The target was the UPF0215 protein NTE_01410, from the TACK group.

Target sequence: MRVFAIAESFRKAAKSSVLAGVVMRRDLVIDGMAFGRATVGGDDATGAIVSMYASLGRDDVNCILLDGLVISMYNIIDGEQVMQGTGLPVIAITFEDSKGLEGAIRHHFQQGWEEKVEKYRRLGVRERVTLKTGKALYTRCWGITQKRATAVLNAFTLQGALPEPIKVAKISARSALSL

Starting nanobody, numbered sequentially along the chain: EVQLVESGGGLVQAGGSLRLFCAASGFDIKNHVMAWLRQAPGKRREWVADIYNPNFSKYADSVKDRFTISRDNAKNTVSLQMNSLKPEDTAIYFCARKGDVIVINRGQLKVDRDYWGQGTQVTVSS

The two are predicted to dock like this:
Amino acid sequence: MRVFAIAESFRKAAKSSVLAGVVMRRDLVIDGMAFGRATVGGDDATGAIVSMYASLGRDDVNCILLDGLVISMYNIIDGEQVMQGTGLPVIAITFEDSKGLEGAIRHHFQQGWEEKVEKYRRLGVRERVTLKTGKALYTRCWGITQKRATAVLNAFTLQGALPEPIKVAKISARSALSL
Amino acid sequence: EVQLVESGGGLVQAGGSLRLFCAASGFDIKNHVMAWLRQAPGKRREWVADIYNPNFSKYADSVKDRFTISRDNAKNTVSLQMNSLKPEDTAIYFCARKGDVIVINRGQLKVDRDYWGQGTQVTVSS
Repeated sequence: MRVFAIAESFRKAAKSSVLAGVVMRRDLVIDGMAFGRATVGGDDATGAIVSMYASLGRDDVNCILLDGLVISMYNIIDGEQVMQGTGLPVIAITFEDSKGLEGAIRHHFQQGWEEKVEKYRRLGVRERVTLKTGKALYTRCWGITQKRATAVLNAFTLQGALPEPIKVAKISARSALSL
Repeated sequence: EVQLVESGGGLVQAGGSLRLFCAASGFDIKNHVMAWLRQAPGKRREWVADIYNPNFSKYADSVKDRFTISRDNAKNTVSLQMNSLKPEDTAIYFCARKGDVIVINRGQLKVDRDYWGQGTQVTVSS
């Protein structure tokens, strides 16, 4: 089993963000990476993730793991479209429940906020999961059951609630931003 | 050397149909999201359609239900079937490879860039 985990980093004033992706085996060995870009405040994150996966040219990845779904100042990742574009199940995680971002989206954008709010609402509700480590996180899934998604998260989490491939992806994205 | 060569453009009457072709060389299209863009005179280049795999595509609202993007991975080609053409569809149409992506697979580095072809002119007369 291999996962492709994506995380993002950006500076608010920049026009683009860095996406970092990590291919990790169940034994926690890294055997692939990809780096891409998304537009800060844009709508291209879904396509960017699909392009990163396609560019890998791999047929041995079993699951996409996402570090959140709202990145780069309201660039919304459509989990269903990631599933459709990659042909893989998708698990998105966050570490806290949210009271909703509809107001923030409406405030941030002068126009086009209605479409963004609709994209946000289509992401659905989070489900709280307690991992083997005793720590909790929140998930949304496409093409995979909650039970199987929890098994994947447990397999890739050594401690706390932060899966190892997400940890590496976050570090990689942050580091690439400074180069 | 990466190349994208568009063909099949021309003059067509409103309500007519046209099929554009894109031949790719220097890379395998199967590993990429492929797209069509267009640029009308005096306007910015706009997105028309993406194709992610043979069974998943997305379209701009202005062309949805009239245009169909398809790919042939074996022949390394992308096509755009354009039906019910309108004068507003008049533009230079560009085939594109999407991805500004750096990949490292088992220590092997690959750099994929966005590329556009030279384009093919489509003119729809009223």

No experiment stands behind these structures or binding outcomes; all are computed predictions.

The first mutant changed the binder's Lys58 to Ile in CDR2, where the lysine had hydrogen-bonded to and rested against target Gln81. The modeled complex suggested that the swap loosened binding relative to the starting design, which remained the incumbent. The mutant could not be placed reliably on the target. Isoleucine cannot make that side-chain hydrogen bond, but whether this mattered was unclear.

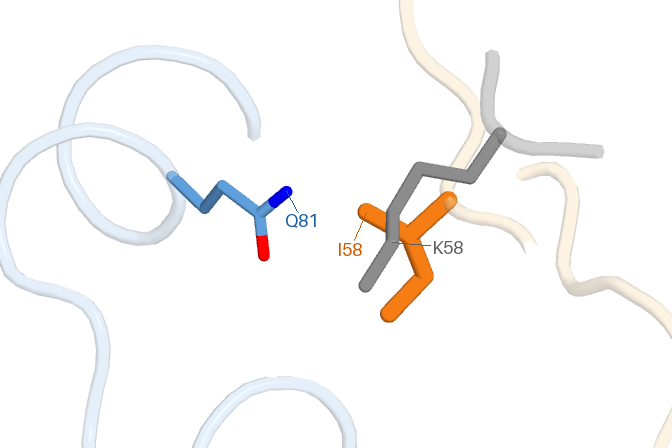
Lys58 to Ile beside target Gln81, with the old side chain gray, the new one orange and the target's residues blue. Dashes in these pictures mark polar contacts in a single prediction; the description keeps to bonds found in a majority of the models.

Lys58 to Asn put a short amide in place of the same partner of target Gln81. The change was predicted to hurt binding. No dependable pose emerged to explain why, though simply keeping the position polar was evidently not enough.

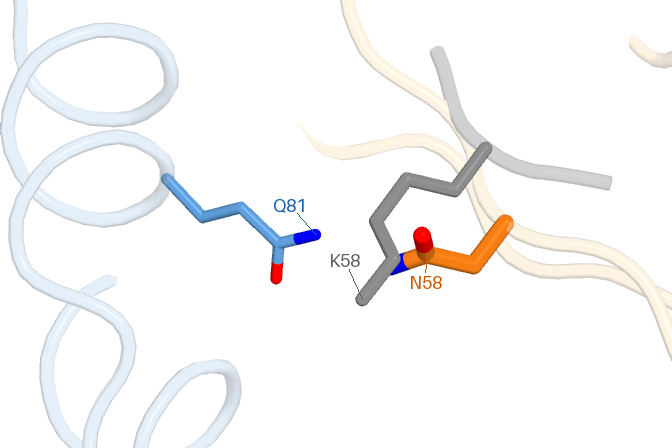
Lys58 to Asn beside target Gln81.

Ile102 to Arg altered a CDR3 residue whose backbone had paired with that of Phe35 in a target strand. Placed in the incumbent, it shifted predicted binding very unfavorably. The binding geometry became uncertain. Arginine can make the same backbone bond, so its long, charged side chain was the likelier problem beside this nonpolar stretch.

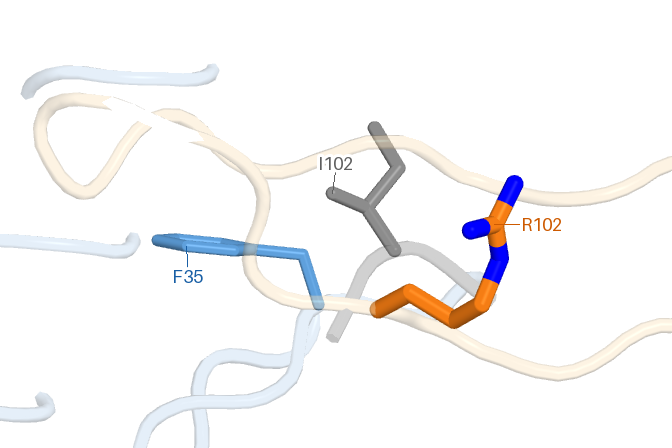
Ile102 to Arg, overlaid on the earlier pose, with target Phe35.

Lys58 to Tyr brought an aromatic ring to the binder position that had contacted target Gln81. In its presence, modeled binding appeared diminished. The complex was too uncertain to show what the ring touched, and the cause stayed open.

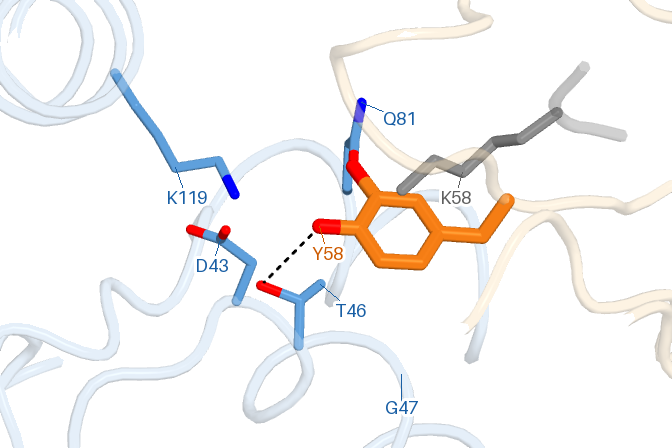
Lys58 to Tyr with target Asp43, Thr46, Gly47, Gln81 and Lys119.

Ile104 to Ser changed the CDR3 residue that had shared a backbone hydrogen bond with target Met33. The prediction was that binding would weaken greatly if this swap were introduced. No trustworthy arrangement was found. Isoleucine favors an extended backbone and offers nonpolar surface, so a small polar residue may have undermined the strand pairing.

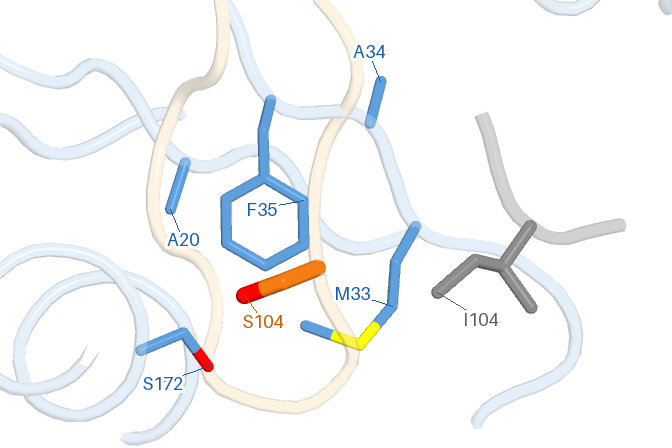
Ile104 to Ser, overlaid on the earlier pose, with target Ala20, Met33, Ala34, Phe35 and Ser172.

Tyr52 to His replaced a CDR2 ring that had leaned on Val50 in a target helix. The modeled complex pointed to looser binding than the incumbent's. Histidine's contacts could not be assigned with confidence, but its smaller, more polar ring was plausibly a poorer cover for valine.

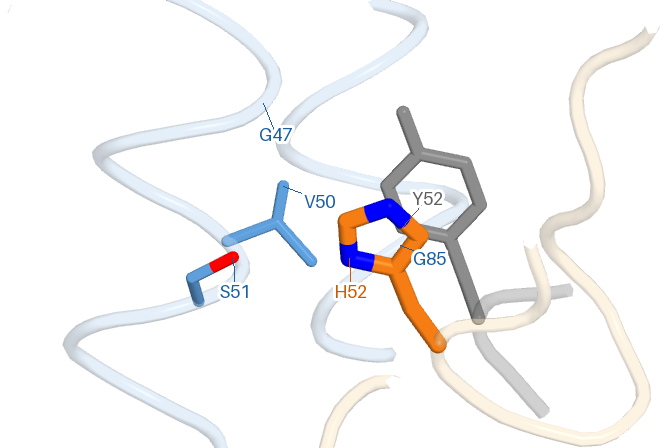
Tyr52 to His with target Gly47, Val50, Ser51 and Gly85.

Asn105 to Gln lengthened a CDR3 amide that had hydrogen-bonded to the target's Leu56 backbone and Arg58, while also lying against that arginine. The change helped predicted binding greatly, and this mutant became the incumbent. Gln105 kept the hydrogen bonds but not the packing, and neighboring binder Arg106 lost its backbone bond and packing with target Asp31. The extra methylene may have allowed a more relaxed bonding geometry, although the contacts alone did not explain the gain.

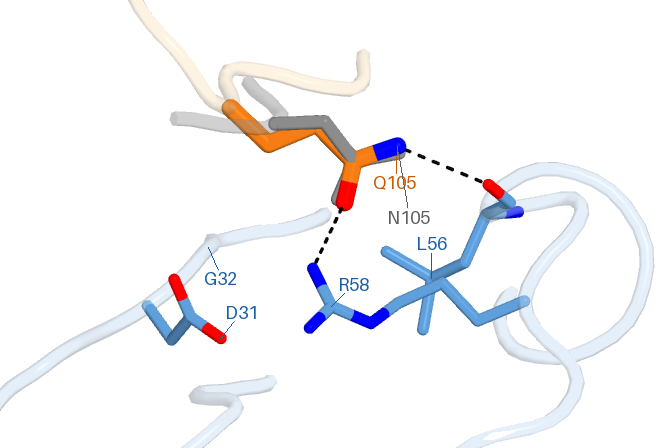
Asn105 to Gln with target Asp31, Gly32, Leu56 and Arg58.

Tyr52 to Asn removed a binder ring that, in the new incumbent, lay against target Val50 and Gly85. The swap moved computed binding sharply in the unfavorable direction. The binder changed position, Asn52 only grazed target Gly42, and binder Phe56 came away from target Gln81, Gln84 and Gly85. The tyrosine had probably helped seat CDR2 as a whole.

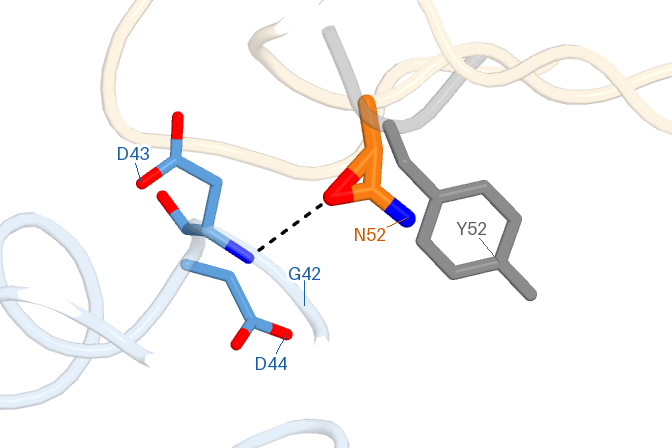
Tyr52 to Asn, with the old binder overlaid on the new pose, near target Gly42, Asp43 and Asp44.

Tyr52 to Phe kept the ring that had covered target Val50 and Gly85 and removed only its hydroxyl. With phenylalanine present, predicted binding appeared reduced. Phe52 still met those residues and also target Gly47, but binder Phe56 lost touch with Gly85. The hydroxyl had shown no hydrogen bond to the target, so it may have acted by positioning the CDR2 rings.

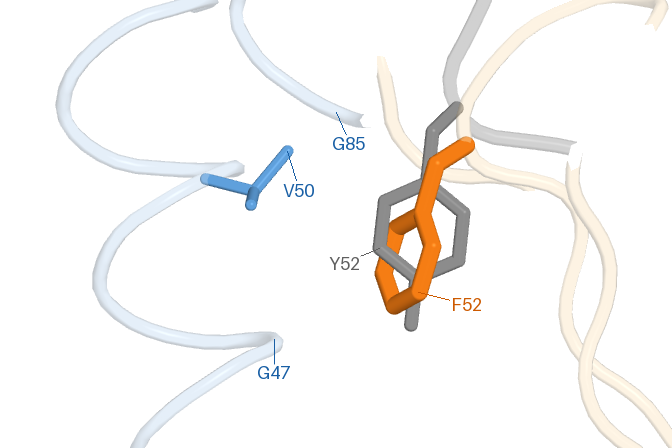
Tyr52 to Phe with target Gly47, Val50 and Gly85.

Val101 to Trp enlarged a CDR3 side chain that had nestled against Ser51, Met52 and Ser55 of the target helix. Binding was expected to weaken greatly once the swap was introduced. The mutant had no credible docked position, possibly because an indole could not fit the space that valine had filled.

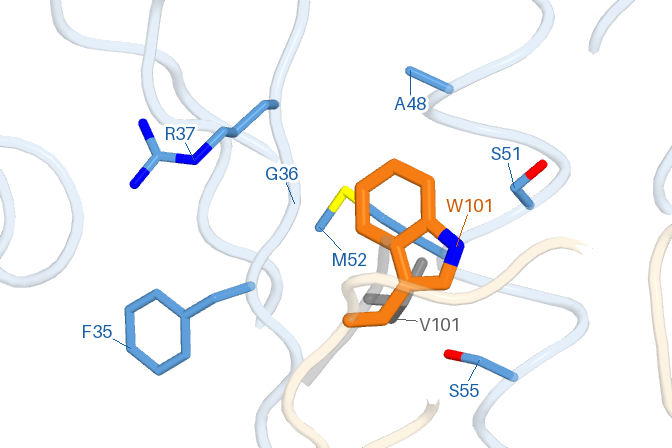
Val101 to Trp with target Phe35, Gly36, Arg37, Ala48, Ser51, Met52 and Ser55.

Phe56 to Gln exchanged the CDR2 ring lying across target Gln81, Gln84 and Gly85 for a flexible amide. The modeled complex suggested much looser binding. Gln56 found no lasting partner, binder Tyr52 left target Val50, and binder Asn53 and Lys58 lost their respective hydrogen bonds to target Gln84 and Gln81. The flat ring seemed to have braced its neighbors against the target.

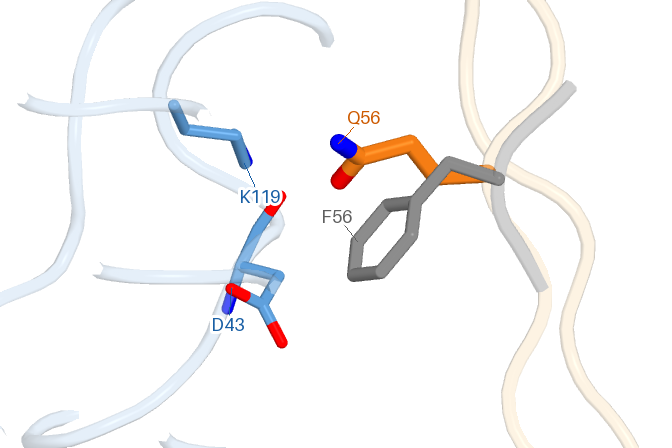
Phe56 to Gln, with the old binder overlaid on the new pose, near target Asp43 and Lys119.

Val103 to Pro changed a CDR3 residue that had sat against target Ser55 and Leu56. The change hurt computed binding severely. No reliable complex resulted. Proline lacks a backbone NH and restricts the chain, so it probably distorted the segment between binder Ile102 and Ile104 that paired with the target strand.

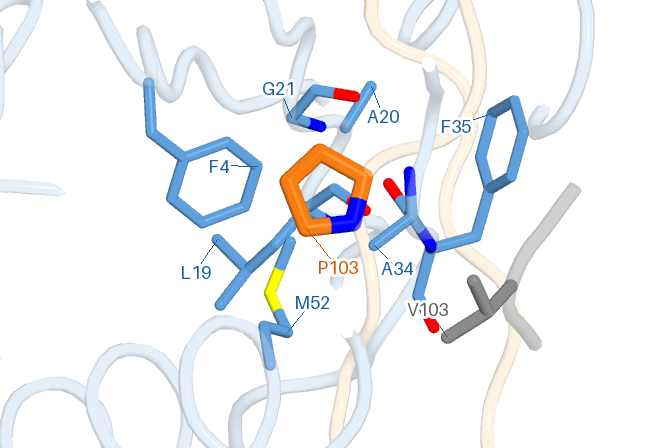
Val103 to Pro, overlaid on the earlier pose, with target Phe4, Leu19, Ala20, Gly21, Ala34, Phe35 and Met52.

Asp112 to Asn neutralized a CDR3 side chain that had hydrogen-bonded to target Ser55. Placed in the incumbent, it shifted predicted binding favorably and was carried forward alongside Gln105. Asn112 kept the bond to Ser55. With the contacts unchanged, one possible reason was that a neutral amide costs less to remove from water than a carboxylate.

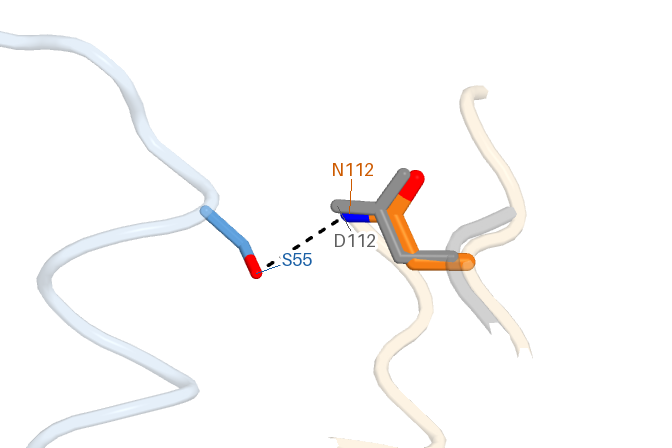
Asp112 to Asn beside target Ser55.

Val33 to Gln put a longer, polar side chain where CDR1 had pressed on target Val50 and Ser51. In its presence, modeled binding appeared greatly diminished. Gln33 merely brushed Ser51, and binder Asn31 and Asn53 lost their respective bonds to the backbones of target Ser55 and Gln84. Binder Phe56 traded target Gln84 for Val50, while binder Lys58 came near the like-charged target Lys119. Glutamine probably fitted this close contact poorly and unsettled both loops.

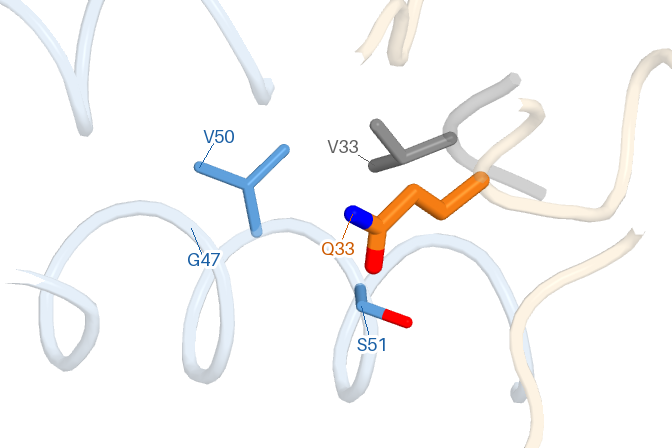
Val33 to Gln with target Gly47, Val50 and Ser51.

Lys58 to Val placed a short, branched side chain where the binder's lysine had bonded to and lain against target Gln81. Binding was predicted to improve if the swap were introduced, and the mutant became the incumbent. Val58 scarcely reached Gln81, binder Lys98 gained a backbone hydrogen bond with target Ser51, and binder Phe56 lost contact with target Gly85. The lysine's bond was thus dispensable here, and the benefit may have come from a small resettling of the binder. The contacts did not explain why the similar isoleucine had fared differently, but it had been tried without Gln105 and Asn112.

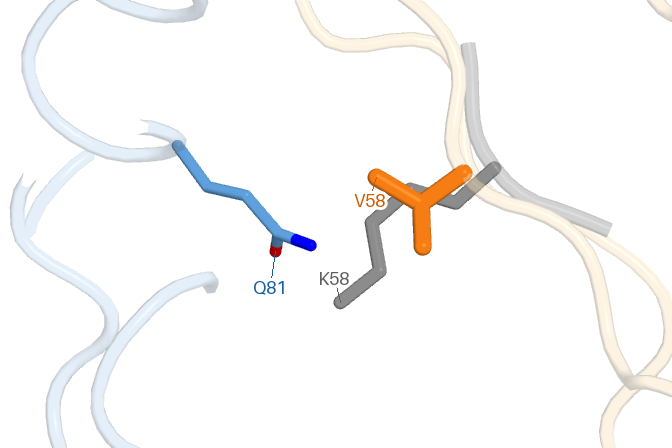
Lys58 to Val beside target Gln81.

The best design overall combined Lys58 to Val, Asn105 to Gln and Asp112 to Asn. It had a confidently modeled interface and was predicted to bind far better than the starting nanobody.

Final sequence: EVQLVESGGGLVQAGGSLRLFCAASGFDIKNHVMAWLRQAPGKRREWVADIYNPNFSVYADSVKDRFTISRDNAKNTVSLQMNSLKPEDTAIYFCARKGDVIVIQRGQLKVNRDYWGQGTQVTVSS

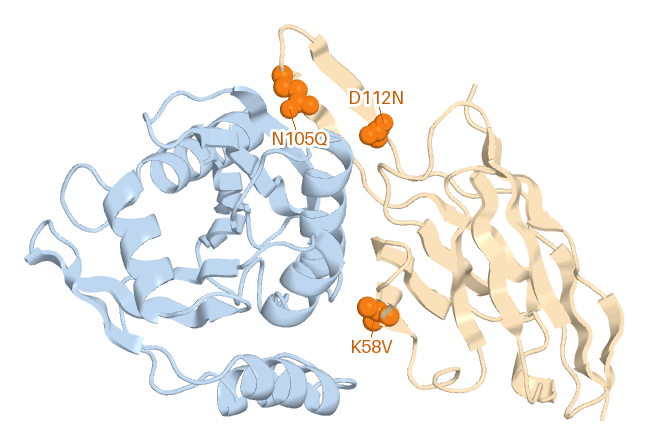
The whole final complex, with the target pale blue, the binder pale orange and the side chains that differ from the start as orange spheres.

The predictions favored a binder whose CDR3 ran along the target strand, with Ile102 and Ile104 backbone-bonded to target Phe35 and Met33, and Val101 and Val103 against the adjacent helix. Branched, nonpolar side chains suited this segment, as compact Val33 suited the contact with target Val50 and Ser51. In CDR2, they favored tyrosine at 52, even over phenylalanine, and an aromatic ring at 56 against target Gln81 and Gln84. The predicted gains lay around this core, with glutamine at binder position 105 facing target Leu56 and Arg58, neutral asparagine at 112 facing target Ser55 and, with those present, valine at 58. The swaps most strongly disfavored were arginine, serine, tryptophan or proline where tried within binder positions 101 to 104, and polar amides in place of the binder's Val33, Tyr52 or Phe56.